Scientist: The target is a DUF427 domain-containing protein from leotiomyceta.

Target sequence: MSFLRMASNAKLNVQSFPRPPLLEKTPRHLQIKWNGHLIADTRDAYWALETHHPPTYYLPPSSVKVPLTKTRRTTYCEWKGAATYWSIANPEASAETVSNRIWSYEKPTKGFEEIKDYLSFYAGPWDCFVDGEKVEPQPGDFYGGWVTSDIDGIVDP

Starting binder: GLKEKLKSLTKEEFKEYLEKVYEENIGKVKNLRDRRRLFEELIRIMNDYVTEQEMEADEIGKLHKKVKKYLAEKGFNNFSRRYGYSLHV

Co-folded model of the target and the binder:
């Protein structure tokens, strides 16, 4: 079931998202800006839709305009496999570095091969935009979902 | 600190540590928010453990299955389904 062709005024209810997650290409325009600098810009992303979660977006590596450095952090997704984490330096050439707010799958499981090495971002400290709309973080900031006005059904305990 | 401790633990010692954290905190759980926070803390401890141990993906997957079973035995099964038992998103 594709969520890309729902009526434009209908909300996407996260409780109706499938499990295992649905991975599909999205035509949405994604931008990430940090301190006024463009970090990433694409219309060629995938999104992963999983019950209970706002969408997570996976951006092509070529769309990320600044260098990233791999960190030691690893986590595991029961659906996608082991996640690799990255750090990024503040583009204003400060010594400020943010670590472990960007992840990717180097060896994704079957069904997720299309996002191999694609980058996904928590909704901060940078500003994230979907079709020009400012993204809010998934409540609790434990998971990295991107909340926009068309998303409904989030349970925040 | 905790990272140095986790680096030195065997898998069996890690399981014992995870149980200790659960036992020390479960009595303080008053509502669904507290229960979600304890669930997330146990997952964070697992994430830190696999990171400090520099585990390969296959080994992490095996540990994940054991931790998932443990969490289900402690009654987190509904939270796993409701919030997606995932060590990240």
């Amino acid at each position: 079931m594709s969520f890309l062709r729902m009526a434009s005024n209908a909300k996407l209810n996260v409780q109706s998202f499938p499990r295992p997650p649905l991975l599909e290409k999205t035509p949405r325009h994604l931008q990430i800006k940090w301190n006024g600098h463009l970090i990433a810009d694409t219309r060629d992303a995938y999104w992963a839709l999983e019950t209970h979660h706002p969408p997570t977006y996976y951006l092509p590596p070529s769309s990320v305009k600044v260098p990233l450095t791999k960190t030691r952090r690893t986590t595991y997704c029961e659906w996608k496999g082991a996640a690799t984490y990255w750090s990024i330096a503040n583009p204003e050439a400060s010594a400020e570095t943010v670590s472990n707010r960007i992840w990717s799958y180097e060896k994704p499981t079957k069904g997720f091969e299309e996002i191999k090495d694609y980058l996904s971002f928590y909704a901060g400290p940078w500003d994230c935009f979907v079709d020009g709309e400012k993204v809010e973080p998934q409540p609790g900031d434990f998971y990295g979902g991107w909340v926009t006005s068309d998303i409904d059904g989030i349970v925040d305990p | 600190g905790l990272k140095e401790k986790l680096k030195s633990l065997t898998k069996e010692e890690f399981k014992e540590y995870l149980e200790k954290v659960y036992e020390e905190n479960i009595g303080k759980v008053k509502n669904l928010r507290d229960r979600r926070r304890l669930f997330e803390e146990l997952i964070r401890i697992m994430n830190d453990y696999v990171t400090e141990q520099e585990m390969e993906a296959d080994e992490i997957g095996k540990l994940h299955k054991k931790v998932k079973k443990y969490l289900a035995e402690k009654g987190f099964n509904n939270f796993s389904r409701r919030y997606g038992y995932s060590l990240h998103v």

Every structure and binding effect we discuss is computed, not measured.

Should E40W+A57S+R81E+H88F be expected to gain binding? Beforehand, binder E40 lies against target F142, A57 grazes target Y76 and A82, R81's backbone hydrogen-bonds to target R19 and H52, and H88 meets target C77.

Colleague: No, it loses predicted binding. W40 adds target Y143 and F88 moves to target T75 and Y85, but binder Y83 leaves target V155. No single mutation can be blamed.

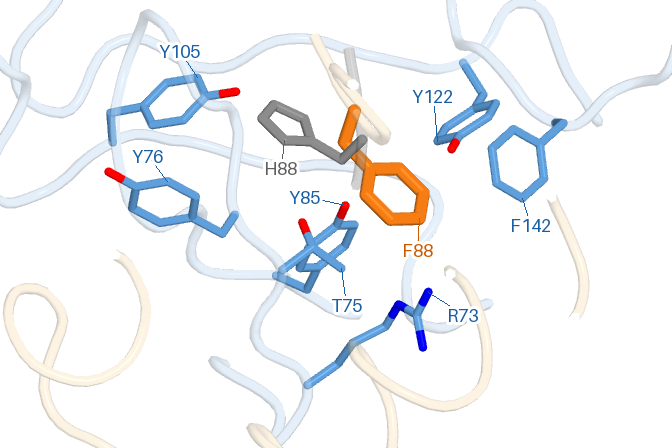
H88F, old side chain gray and new orange, with target residues including T75 and Y85 in blue. Here and below, any dashes link polar atoms that lie close in one sampled model; the discussion ignores those that don't recur across predictions.

Scientist: Binder K7 in helix 1 makes no lasting contact, while N47 in helix 3 rests on target T75. Does K7R+N47D retain less predicted affinity than the start?

Colleague: No, it holds more, and both mutations carry forward. D47 keeps that contact and adds a salt bridge to target R73, while R7 sits near the like-charged target R72. An acid plausibly suits this basic patch, though neither mutation is tested alone.

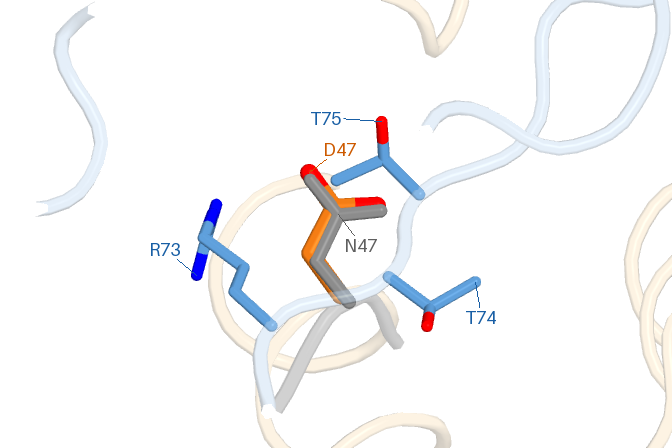
N47D with target R73, T74 and T75.

Scientist: Binder R33 in helix 3 leans on target P157 and hydrogen-bonds to its backbone. Would R33E make a stronger or weaker binder?

Colleague: Weaker, by prediction. E33 only brushes that proline, and the binder's tail loses backbone bonds to target R19 and H52, although H88 gains a bond to target E50. Nearby target D156 may repel the glutamate.

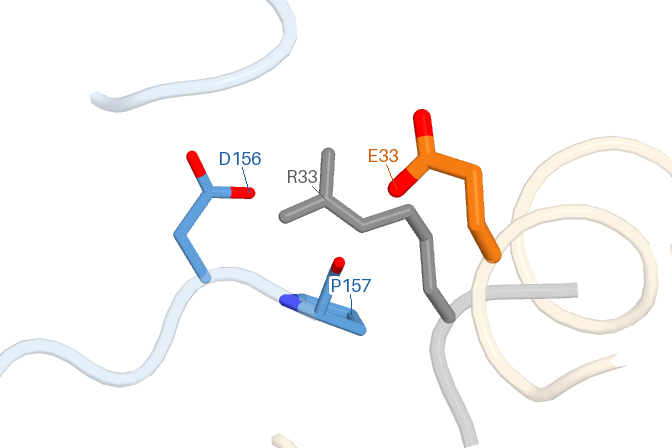
R33E with target D156 and P157.

Scientist: Binder M46 in helix 3 has no stable target contact. Which way does predicted affinity move with M46F?

Colleague: Upward, so F46 joins the best design so far. It lightly touches target Y76. A larger aromatic side chain may help cover that ring or steady the binder, but so slight a contact leaves the reason uncertain.

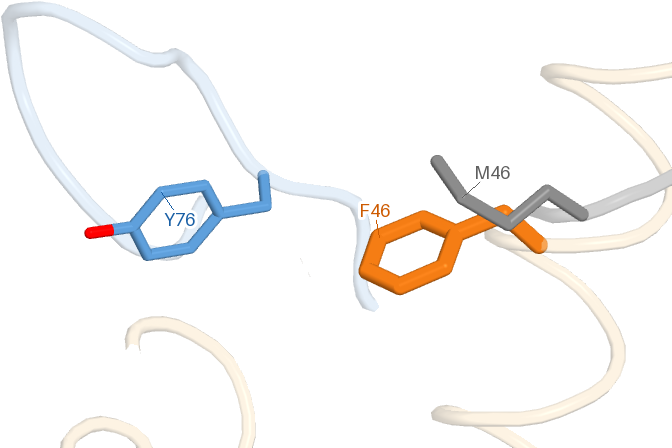
M46F with target Y76.

Scientist: Does Y22A+I43Q+H64Y+L87Q count as a gain-of-binding mutant? Binder Y22 in helix 2 is off the interface, I43 touches target F142, H64 in helix 4 meets target Y76 and E78, and L87 skims target residues 76–78.

Colleague: Yes, it gains predicted binding, and all four stay. Q43 hydrogen-bonds to target Y76's backbone, Y64 keeps the histidine's partners, and A22 and Q87 make no lasting contact. Binder R36, R37 and E40 pick up target H52, P157 and Y143, respectively, while R33 loses its hydrogen bond and R36 and D47 their salt bridges. Glutamine may suit the exposed strand backbone and tyrosine may cover more surface, but their effects cannot be separated.

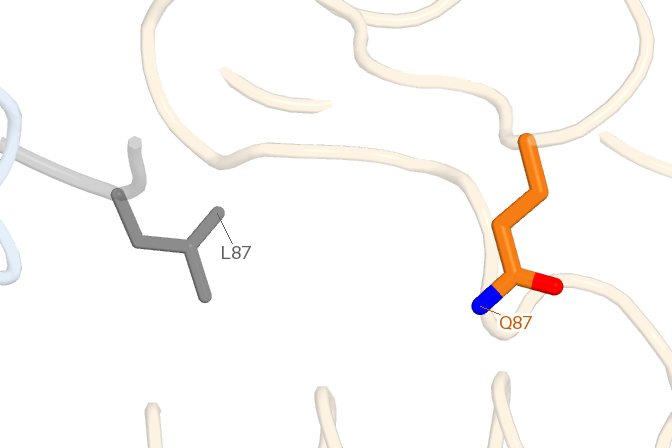
L87Q, with the old binder overlaid on the new pose and no target residue near enough to draw.

Scientist: Binder R36 now touches target H52, E40 target F142 and Y143, and Y64 target Y76 and E78, while loop residue E54 pairs with target R72. Does R36P+E40R+E54P+Y64A retain less affinity than the best design so far?

Colleague: Yes, far less in the prediction. Neither proline holds a contact, and A64 loses target E78, although R40 adds target P157. The missing ring, the lost salt bridge and a proline inside helix 3 could all contribute.

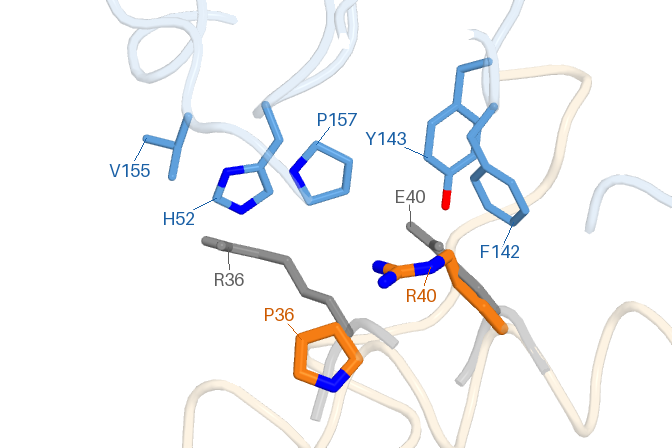
E40R and R36P with target H52, F142, Y143 and P157.

Scientist: Would you call R44K+D47G+Y64A+R81N stronger or weaker? Binder R44 lies on target F142, D47 engages target T75 and the Y76 backbone, Y64 covers target Y76 and E78, and R81 now lacks a regular partner.

Colleague: Much weaker, as modelled. The mutant cannot be placed reliably, so its contacts are unknown. Glycine may loosen helix 3, and alanine removes the ring at binder position 64.

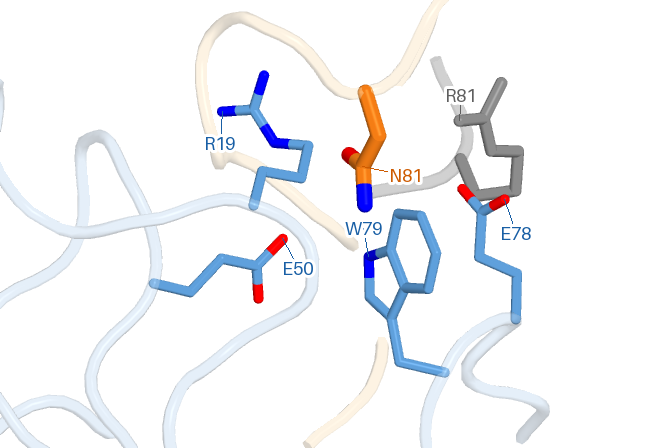
R81N, overlaid on the earlier design's pose, with target R19, E50, E78 and W79.

Scientist: Binder A57 in helix 4 just reaches target A82 and K107. Where does A57D take affinity?

Colleague: Downward, the prediction says. D57 presses against target A82 without forming a salt bridge to target K107. Partly burying an unpaired charge may be the cost.

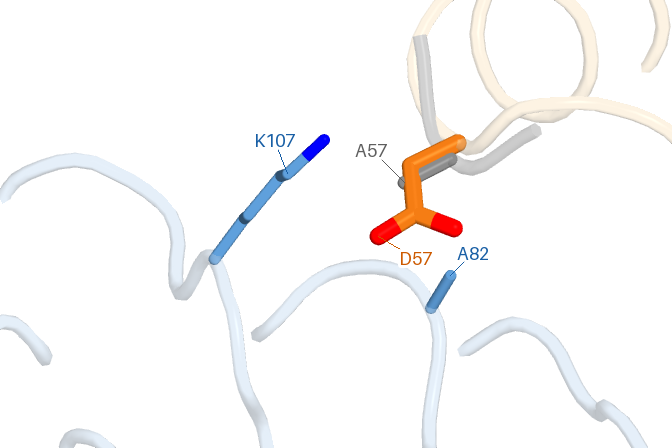
A57D with target A82 and K107.

Scientist: Is R36L+E40Q+E52I+Y83M expected to gain binding? Binder R36 contacts target H52, E40 spans target F142 and Y143, E52 pairs with target R72, and tail residue Y83 meets target T51.

Colleague: No, the predicted loss is large. L36 and I52 hardly reach their former partners, Q40 keeps only target F142, and M83 disengages. Losing a salt bridge along with several packing contacts probably adds up.

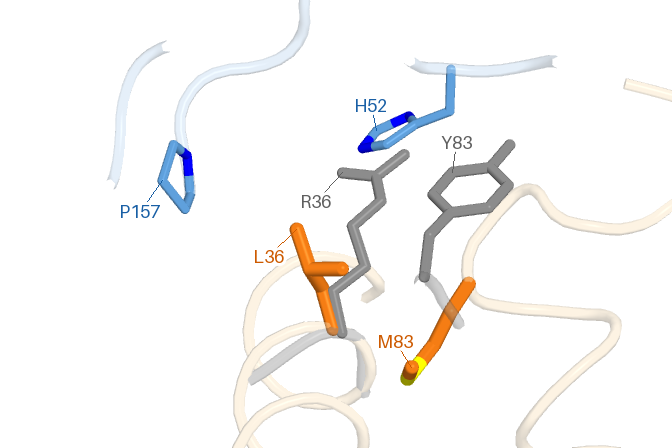
Y83M and R36L with target H52 and P157, the old binder overlaid on the new pose.

Scientist: Binder Q43 bonds to target Y76's backbone and R44 rests on target F142, while the binder's loop residues F76 and H88 lack stable contacts. Does Q43N+R44N+F76L+H88N keep less affinity?

Colleague: Yes, it is predicted to keep less. The binder shifts, N43 and N44 disengage, and R33, R36 and R37 lose their contacts. N88 finds target R73 and T75, and binder D58 pairs with target K107. Asparagine may be too short to reach from helix 3.

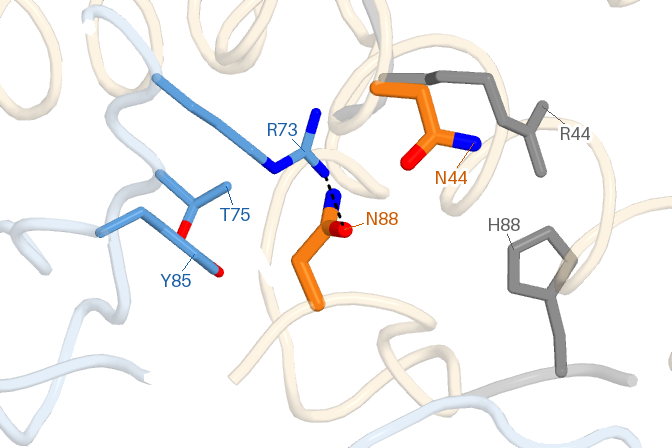
H88N and R44N with target R73, T75 and Y85, the old binder overlaid on the new pose.

Scientist: Neither binder S8 in helix 1 nor H88 in the tail holds the target. Is S8K+H88N stronger or weaker?

Colleague: Neither; predicted binding is comparable, and the pair is not kept. Both new residues stay off the interface, suggesting that the previous mutant's loss comes from its other mutations.

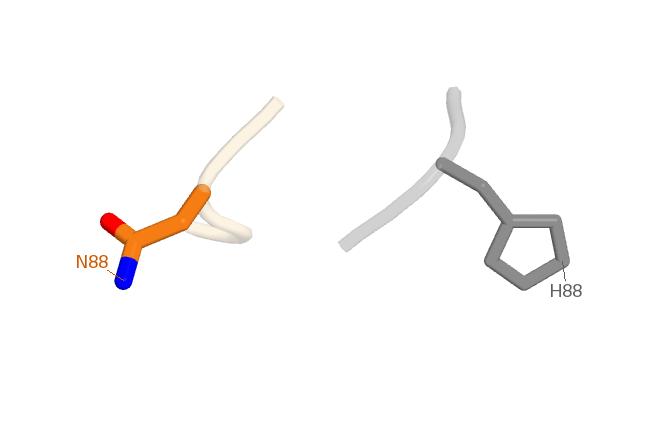
H88N, with the old binder overlaid on the new pose and no target residue within drawing range.

Scientist: Which way does affinity move with S8K alone, at that same noncontacting serine?

Colleague: Predicted affinity stays put, so S8 remains. K8 finds no partner. Binder R33 regains its bond to target P157, and binder Y85 meets target H53 and Y143, without evident benefit.

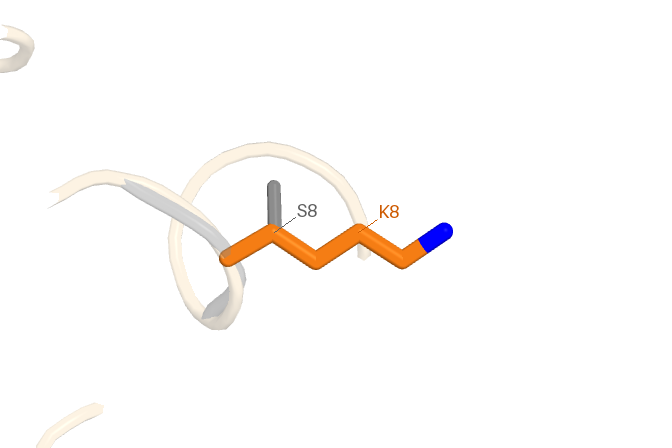
S8K, with no target residue near enough to show.

Scientist: Binder E40 sits against target F142 and Y143, and Y64 against target Y76 and E78. Should E40L+Y64L be considered a gain?

Colleague: No, computed binding falls sharply. L40 keeps both aromatic partners, but L64 loses target E78. Binder Q43 and F46 also let go of target Y76, and R36 of target H52. Leucine may seat the helices less well than a broad tyrosine ring, though E40L could share the blame.

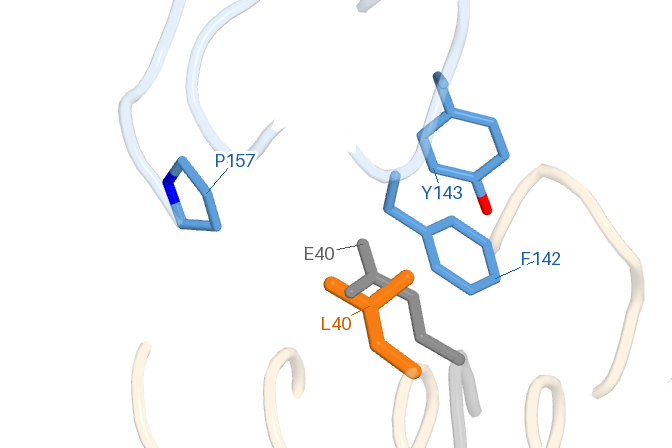
E40L with target F142, Y143 and P157.

Scientist: Binder R81 in the tail has no persistent contact. Does R81S retain less affinity than the best design so far?

Colleague: No, about the same is predicted, and R81 stays. S81 hydrogen-bonds to target E78 through both backbone and side chain. Those bonds may merely replace bonds to water.

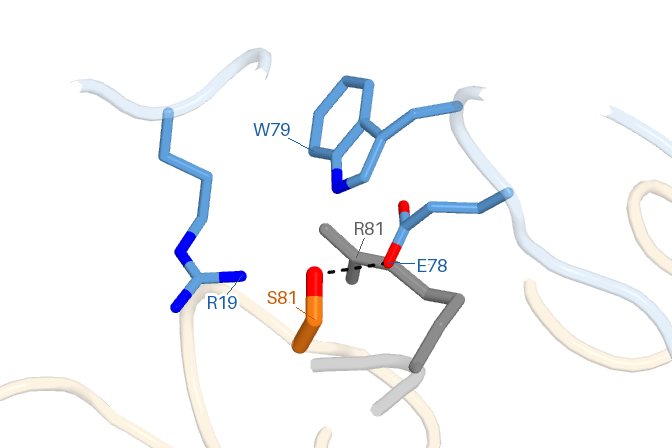
R81S with target R19, E78 and W79.

Scientist: On helix 4, binder Y64 covers target Y76 and E78, and K68 forms a salt bridge with that glutamate. Would Y64Q+K68L be stronger or weaker?

Colleague: Far weaker by prediction, with no dependable bound arrangement to inspect. Removing the ring and the positive charge together probably deprives helix 4 of its anchor.

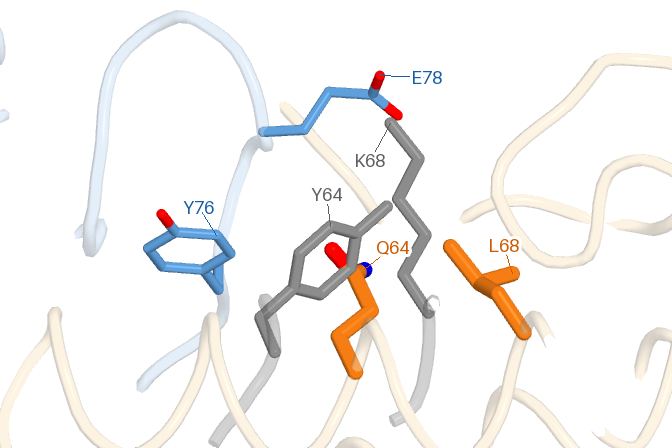
Y64Q and K68L with target Y76 and E78.

Scientist: Which design comes out best overall?

Colleague: The one carrying K7R+Y22A+I43Q+M46F+N47D+H64Y+L87Q. It is predicted to bind far better than the start, with a confidently modelled interface.

Final binder: GLKEKLRSLTKEEFKEYLEKVAEENIGKVKNLRDRRRLFEELQRIFDDYVTEQEMEADEIGKLYKKVKKYLAEKGFNNFSRRYGYSQHV

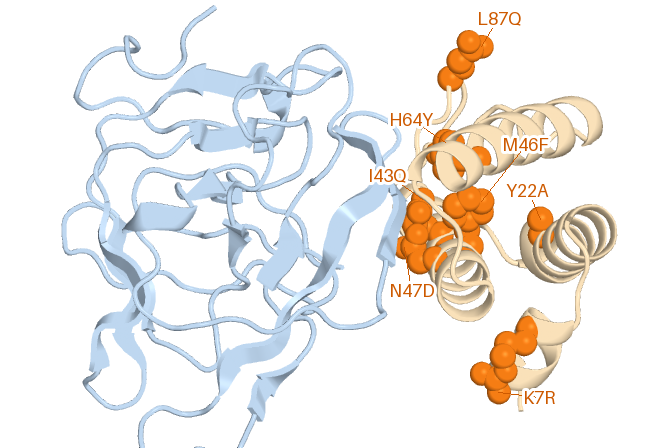
The final complex, target pale blue and binder pale orange, with side chains that differ from the start as orange spheres.

Scientist: What does this target want from a binder?

Colleague: The predictions favor two helices gripping the target from R72 to E78. On the binder, that means acids at 48, 52 and 54 for target R72 and R73, and polar Q43, D47 and T51 for the strand backbone. Binder F46, I60 and Y64 surround target Y76 with aromatic and nonpolar surface, while K68 complements target E78. Farther along helix 3, long side chains at 33, 36, 37, 40 and 44 reach target H52, F142, Y143 and P157.

The predictions argue against acids at binder positions 33 and 57, each tested alone. Every mutant replacing binder Y64 or E40 also loses predicted binding, though always alongside other mutations. With the same caveat, they favor keeping proline, glycine and shortened side chains away from the contact face of helix 3.